# Designing a minibinder for a mixed polar and nonpolar surface

How does one small protein cover greasy strands, exposed aromatic rings and a patch of positive charge all at once? Nonpolar surfaces call for close packing, while polar groups need partners to replace the water they lose. That is the problem posed by our target, a pyridoxamine 5'-phosphate oxidase N-terminal domain-containing protein.

Target sequence: MTTDGTLAKYRDIFEKKAFAHVATVGAGGAPQITPVWVDFDGKYIRFNTARGRVKDKNLQRHPHVALAAQDPDNPYRYVQVRGRAELTEQGAEAHIDALAKKYIGQDRYPWRRPGEVRVTVKVLPEHVQGMG

Starting binder, 75 residues: RKWRPVATSDPGRDPDADTPGFSPSLVYASDDGRVRAILSRPKDGPRFVSTFAFDSETGDWLSITVRPADDDDDD

Predicted structure:
């Protein structure tokens, strides 16, 4: 199966309010896994973090990411993505607000900390697999 | 098959836990530390488990699995 064809089959999961698990690589090769909100902009699967977080540090050093999301409407349907991350601060404040609107219906992300710098992680899919 | 708990994803204690709306996720590790499994417990959705393995020699991910949680995953 082609990466583009499989992504098209499962991209609706990223457009829904699916929660995703994101794995990044820490020192010594151990993965660090966290849950994230996600969206899809037509090219990139995206999530949001902040400067100085473990995800941010890991991806700056090693920009390979693995991501898994279950269809919130069908527990036996899921998609897996491996890809390359690009990190940007530009637009990241608007991006976390858009995710908050999508997932919790609020125009502004309500849990910002003072001095926090948001980061959008744009994942270019290189391998996509799914079930269901 | 044998998993050891290594952390919870607690928003109050985990600096990377900035996706609210979850009860803390449970994170498990294999004996060699190269494999992680995470059980997510969203407040309003089904619980699920993902497993990730990374191969430091090739620099690539070996495997990713996803499945619904069952009763044994909480223990």
């Amino acid at each position: 199966m082609t990466t583009d064809g499989t992504l098209a089959k499962y991209r609706d999961i990223f457009e829904k309010k699916a929660f995703a698990h994101v794995a990044t690589v820490g020192a010594g090769g151990a993965p660090q896994i966290t849950p994230v909100w996600v969206d899809f902009d037509g090219k990139y699967i995206r999530f949001n973090t902040a400067r100085g977080r473990v995800k941010d540090k890991n991806l700056q050093r090693h920009p390979h990411v693995a991501l898994a999301a279950q269809d919130p409407d069908n527990p036996y349907r899921y998609v897996q993505v491996r890809g390359r991350a690009e990190l940007t601060e530009q637009g990241a404040e608007a991006h976390i607000d858009a995710l908050a609107k999508k997932y919790i219906g609020q125009d502004r992300y309500p849990w910002r900390r003072p001095g926090e710098v948001r980061v959008t992680v744009k994942v270019l899919p290189e391998h996509v697999q799914g079930m269901g | 098959r044998k998993w050891r708990p290594v952390a919870t994803s607690d928003p109050g204690r985990d600096p990377d836990a900035d996706t609210p709306g979850f009860s803390p996720s449970l994170v498990y590790a294999s004996d060699d530390g190269r494999v992680r499994a995470i059980l997510s417990r969203p407040k309003d959705g089904p619980r699920f488990v993902s497993t990730f393995a990374f191969d430091s020699e090739t620099g690539d991910w070996l495997s990713i699995t996803v499945r619904p949680a069952d009763d044994d995953d909480d223990d």

All structures and binding outcomes here are in silico predictions, not measurements. Each round makes replacements in the incumbent, the best design so far.

## Round 1: G12D

Gly12, in the binder's helix, has no steady target contact. The G12D complex is predicted to hold together about as tightly as the incumbent's. Asp12 finds no lasting partner either, which may explain the indifference. The starting design stays.

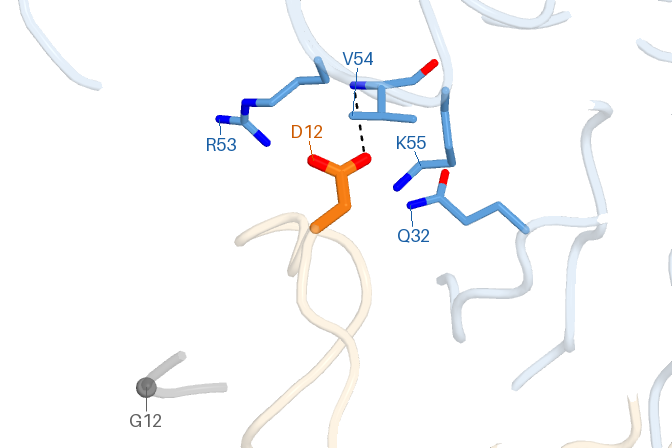
G12D near target Gln32, Arg53 and Lys55 (blue), with the old residue gray, the new one orange and the old binder laid onto the new pose. Dashes in these pictures mark polar contacts in a single prediction; the description keeps to bonds found in a majority of the models.

## Round 2: F22W/I64V

Binder loop residue Phe22 rests on target Phe19 and Pro35, while strand residue Ile64 meets target Ala66, Gln80 and Arg82. The variant is likely to bind about as well as the incumbent, which stays. Trp22 keeps the same partners, and Val64 retains only Gln80, backbone hydrogen bond included. The larger ring apparently reaches nothing new.

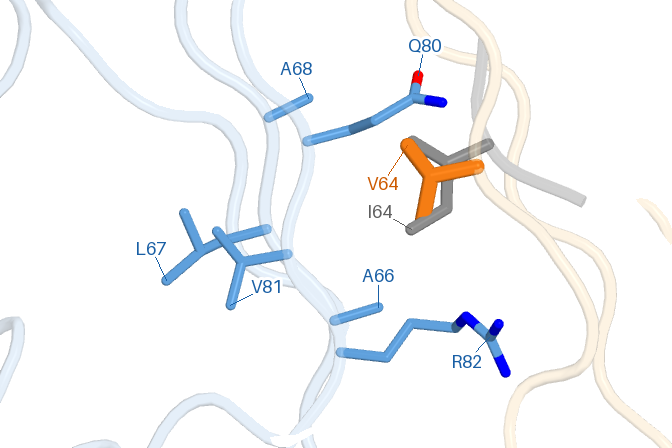
I64V beside target Ala66, Gln80 and Arg82.

## Round 3: R13A/W61F/L62V

Binder Arg13 and Leu62 lack steady contacts, but loop residue Trp61 covers a patch including target Ala23, Val25, Val65 and Ala66. Predicted binding improves, and all three replacements carry forward.

Phe61 covers most of that nonpolar patch, while Ala13 and Val62 only graze the target. The binder shifts, and its Asp14 and Asp16 gain salt bridges to target Arg53 and Arg118, respectively. A smaller ring may let it settle better, though no replacement is isolated.

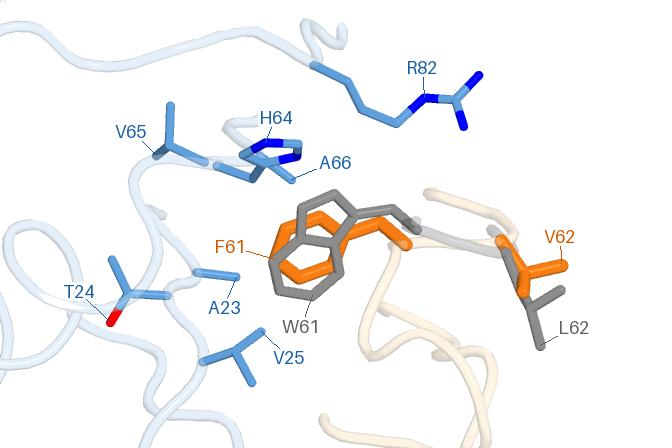
W61F/L62V with target Ala23, Val25, Ala66 and Arg82.

## Round 4: S50T/D60R

Binder strand residue Ser50 hydrogen-bonds to target His21, and loop residue Asp60 brushes target His62 and His64. The modelled interaction loses a great deal of strength, so the incumbent stays. No reliable pose emerges. Threonine's extra methyl might crowd the interface, but there are no contacts to check.

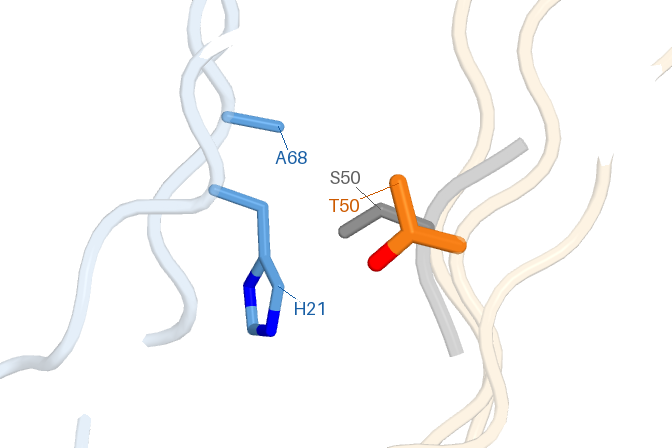
S50T near target His21 and Ala68.

## Round 5: D16P/L39I/D60R

In the binder, helix residue Asp16 pairs with target Arg53 and Arg118, strand residue Leu39 has no steady partner, and Asp60 skims target His62 and His64. With these replacements, the target is expected to be held more tightly. All three are adopted.

The pose shifts again: Pro16 meets target Trp111, Ile39 target His21, and Arg60 target His64. Packing against rings may outweigh the lost salt bridges, though the credit cannot be divided. That Arg60 is tolerated here casts suspicion on Thr50 in round 4.

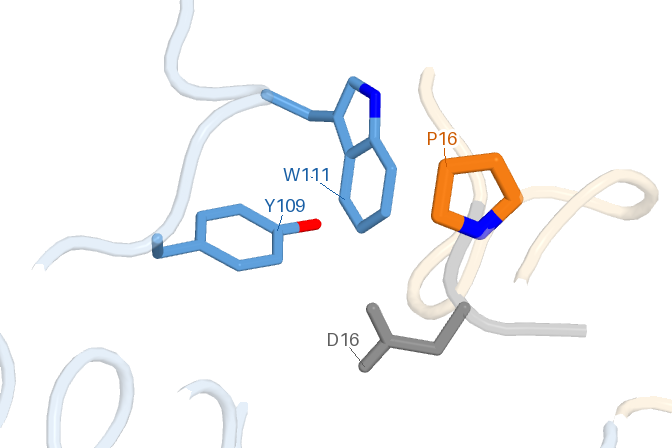
D16P near target Tyr109 and Trp111, with the old binder laid onto the new pose.

## Round 6: G12D

Binder Gly12 now hydrogen-bonds through its backbone to target Arg53. The G12D complex is predicted to be less tight than the incumbent's and is set aside. Asp12 keeps that bond and adds one to target Val54, but binder Asp10 loses its packing on both residues. The two aspartates may compete for one spot.

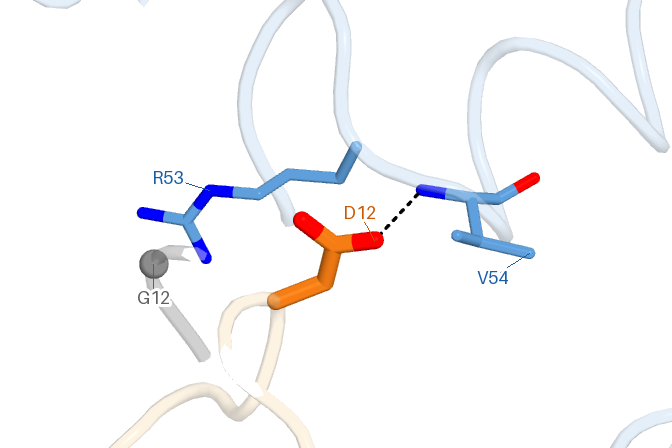
G12D beside target Arg53 and Val54, with the old binder laid onto the new pose.

## Round 7: P42Y

Pro42 sits in a binder loop without steady target contact. The variant is likely to bind far less avidly than the incumbent and is dropped. Tyr42 reaches target Ala18, Phe19 and Pro72, gains that do not explain the result. Proline's rigid backbone may help shape this loop.

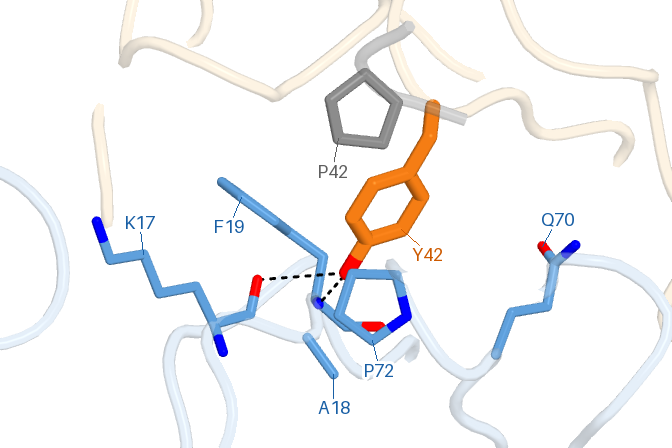
P42Y with target Ala18, Phe19 and Pro72.

## Round 8: G12D/D14L/T58A

The backbones of binder Gly12 and Thr58 bond to target Arg53 and His62, respectively, while binder Asp14 engages target Arg53, Arg118 and Tyr109. Computed binding is impaired, and the incumbent stands.

In a shifted pose, Asp12 forms salt bridges with target Arg53 and Lys55. Leu14 makes backbone bonds to target Pro35 and Val36 but cannot pair charges, and Ala58 loses contact. The losses may outweigh the gains, with no single culprit evident.

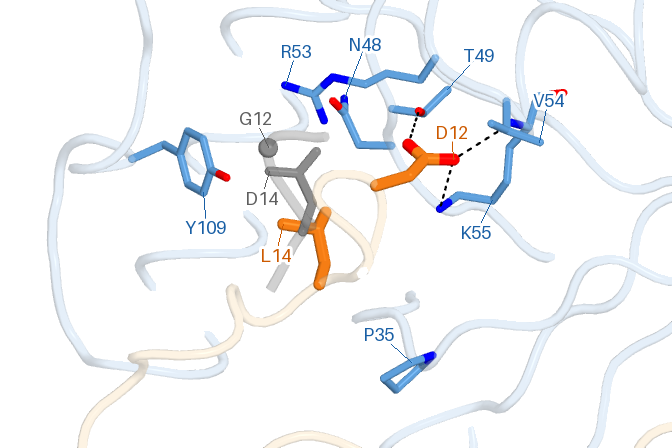
G12D/D14L among target Pro35, Arg53, Lys55 and Tyr109.

## Round 9: R60M/S63Q

Binder Arg60 lies against target His64, and strand residue Ser63 grazes target Arg82. The predicted interaction weakens sharply, so neither replacement is kept. Without a dependable pose, contacts cannot tell us whether the lost charge or the longer glutamine is responsible.

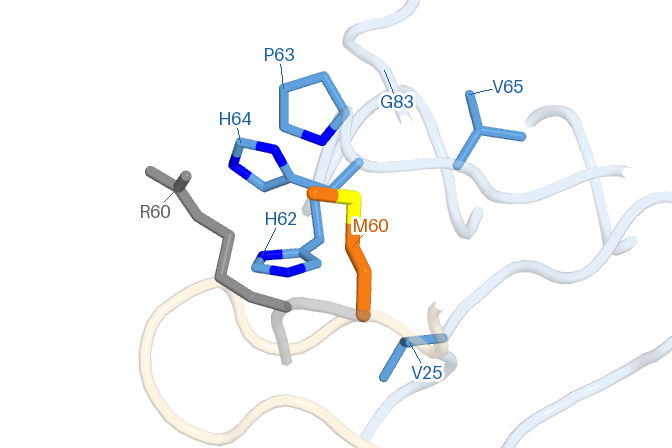
R60M near target His62 and His64, with the variant laid onto the earlier design's pose.

## Round 10: T8V/P16D/R60D

Binder loop residue Thr8 brushes target Ile33 and Thr34, while Pro16 and Arg60 rest on target Trp111 and His64. Were these replacements adopted, the target would be expected to be held far more weakly, so they are discarded. No convincing pose forms. Restoring two aspartates plausibly undoes round 5's packing, although Val8 may contribute.

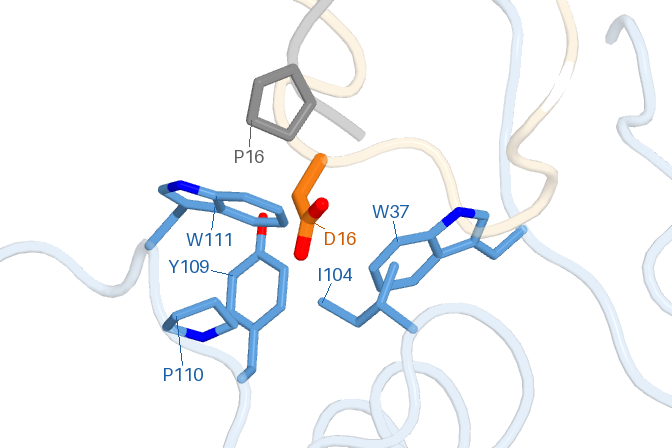
P16D near target Trp37, Tyr109 and Trp111, with the variant laid onto the earlier design's pose.

## Round 11: R36I

Binder strand residue Arg36 currently has no steady target partner. The R36I complex is predicted to be tighter, and this variant becomes the incumbent.

Ile36 settles on target Pro31 and Ile33, a nonpolar pair that probably suits a compact hydrocarbon better than a long, charged side chain. Elsewhere, binder Thr19 gains a hydrogen bond to target Trp37. Because the replacement comes alone, it earns the credit.

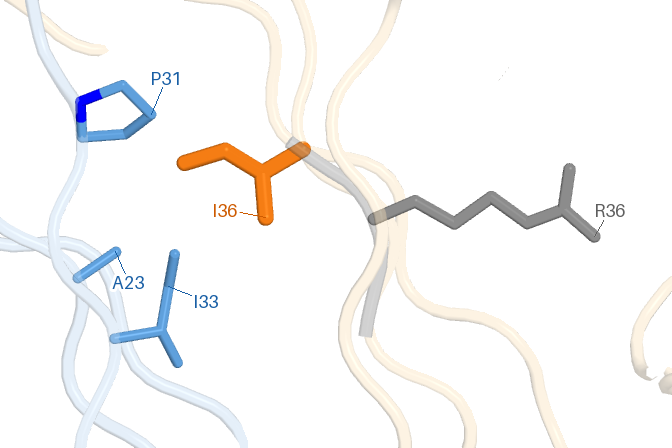
R36I beside target Pro31 and Ile33, with the old binder laid onto the new pose.

## Round 12: P15I/P46W/V62Y

In the binder, helix residue Pro15 touches target Trp37, loop residue Pro46 lies against target Pro75 and Tyr76, and Val62 skims target Arg82. Modelled binding is impaired, leaving the incumbent in place. Ile15 adds target Pro35 and Val36, Trp46 loses target Pro75, and Tyr62 gains nothing. Removing two prolines may loosen the backbone, though neither is tested alone.

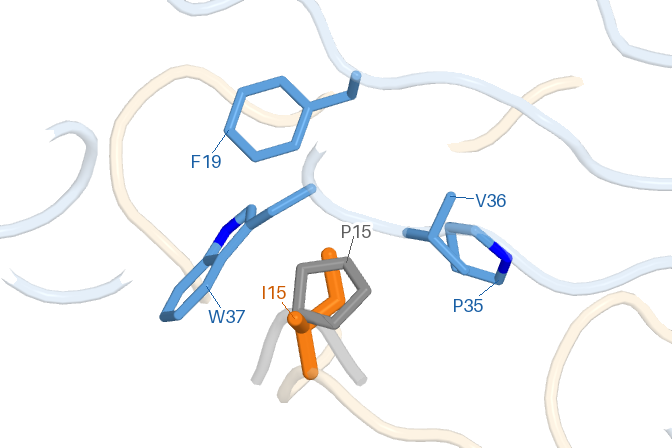
P15I with target Pro35, Val36 and Trp37.

## Round 13: P42Y

Binder Pro42 now nestles against target Gln70 and Pro75. The computed interaction loses much of its strength, and the incumbent stays. Tyr42 trades both partners for target Pro72, and binder Thr19 loses its bond to target Trp37. Similar results in two backgrounds suggest that this loop prefers a compact, rigid residue.

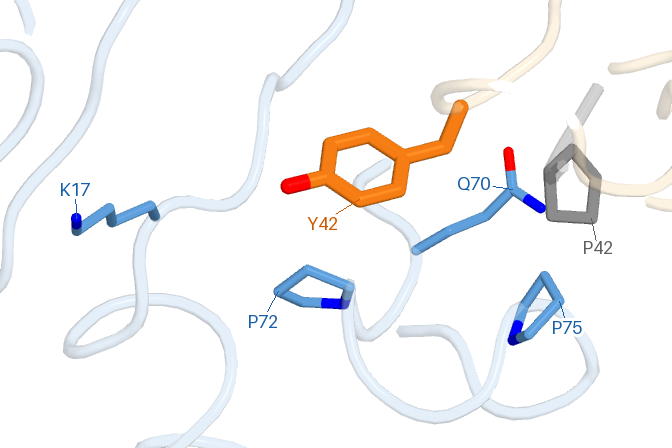
P42Y near target Gln70, Pro72 and Pro75.

## Round 14: D44A/S63D/I64L

Binder Asp44 and Ser63 lightly touch target Pro75 and Arg82, while Ile64 fits against target Gln80, Val81, Arg82 and Gln129. With these replacements, the predicted hold on the target is far weaker, and none is kept.

Ala44 still grazes Pro75 and Asp63 bonds to target Gln80, but Leu64 has no steady contact. Valine was tolerated in round 2, so branching near the backbone may matter at binder position 64, though neither round isolates it.

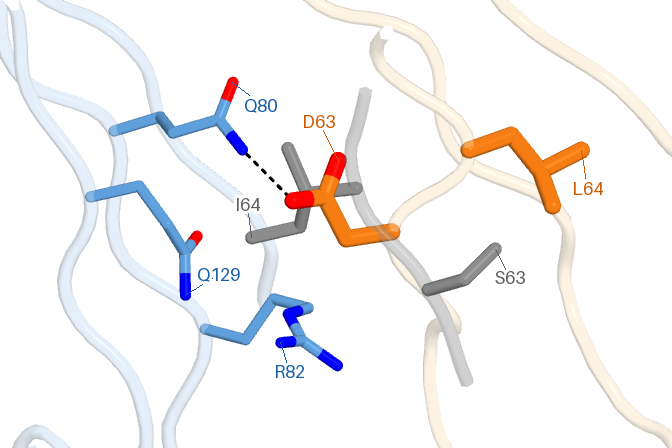
S63D/I64L beside target Gln80, Arg82 and Gln129, with the old binder laid onto the new pose.

## Round 15: G12D/D18K

In the binder's helix, Gly12 now only brushes target Arg53, and Asp18 target Trp111. The variant complex is predicted to be tighter than the incumbent's, and both replacements carry forward.

Asp12 hydrogen-bonds to target Thr49 and pairs with target Arg53 and Lys55, as binder Asp14 gives up its salt bridges. Lys18 lies against target Trp111. G12D brought no gain in earlier settings, so it may need Lys18 to offset its charge, or the surroundings that R36I created. Lys18 could also supply the benefit itself.

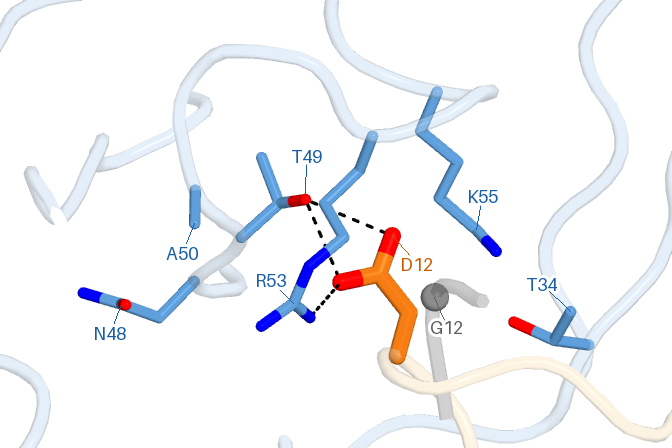
G12D among target Thr49, Arg53 and Lys55.

## Round 16: P42Y/K43G/G45N

Within one binder loop, Pro42 contacts target Gln70 and Pro75, Lys43 has no steady partner, and Gly45 grazes target Pro75. The variant is likely to bind far less avidly, so the incumbent remains. Tyr42 bonds to the backbone of target Asp71, Pro72 and Asp73, while Gly43 and Asn45 find no lasting partners. Again, new contacts seem unable to make up for the proline.

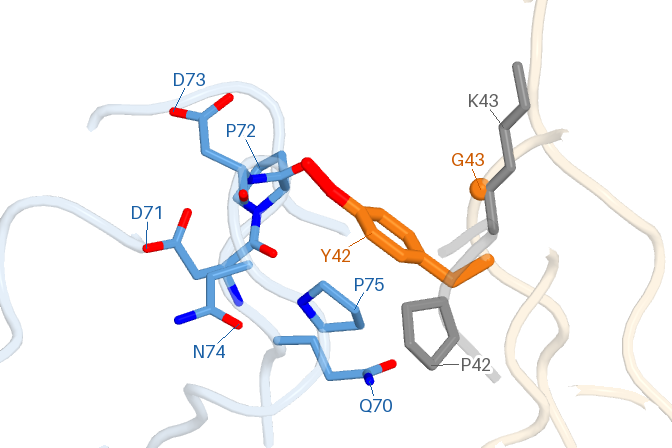
P42Y/K43G beside the target stretch from Gln70 to Pro75.

## What this target wants

The best design comes from round 15 and carries G12D/R13A/D16P/D18K/R36I/L39I/D60R/W61F/L62V. It is predicted to bind far better than the starting binder, with a confidently modelled interface.

Final sequence: RKWRPVATSDPDADPPAKTPGFSPSLVYASDDGRVIAIISRPKDGPRFVSTFAFDSETGRFVSITVRPADDDDDD

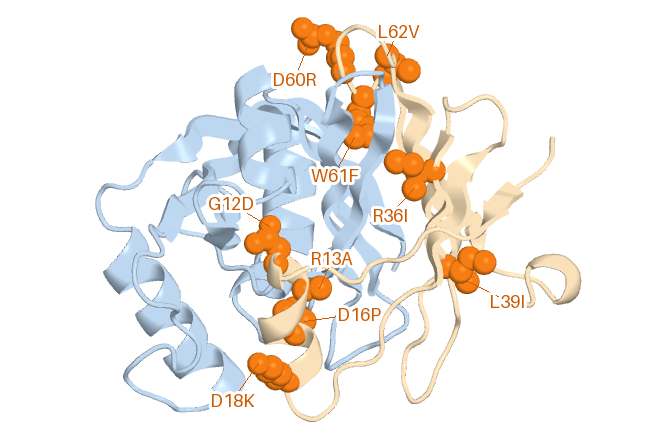
The final complex, with the target pale blue, the binder pale orange and side chains that differ from the start as orange spheres.

The predictions favor a nonpolar binder face over the target's strands. That means isoleucine at 36 for target Pro31 and Ile33, phenylalanines at 52, 54 and 61 around target Ala23, Val25 and Ala66, and probably a beta-branched residue at 64 beside target Gln80. Small polar Ser40 and Ser50 supply hydrogen bonds to target Gln70, Tyr78 and Gln80.

In the binder's helix, they favor Pro15, Pro16 and Lys18 against the target's aromatic Trp37, Tyr109 and Trp111. An aspartate at 12 complements target Arg53 and Lys55, but accompanies a predicted gain only alongside D18K.

They disfavor tyrosine in place of binder Pro42 most consistently, and also the combinations that remove prolines 15, 16 or 46, or disturb Ser50, Arg60 or Ser63. On this surface, a new contact seems worthwhile only if the rest of the binder can stay well seated.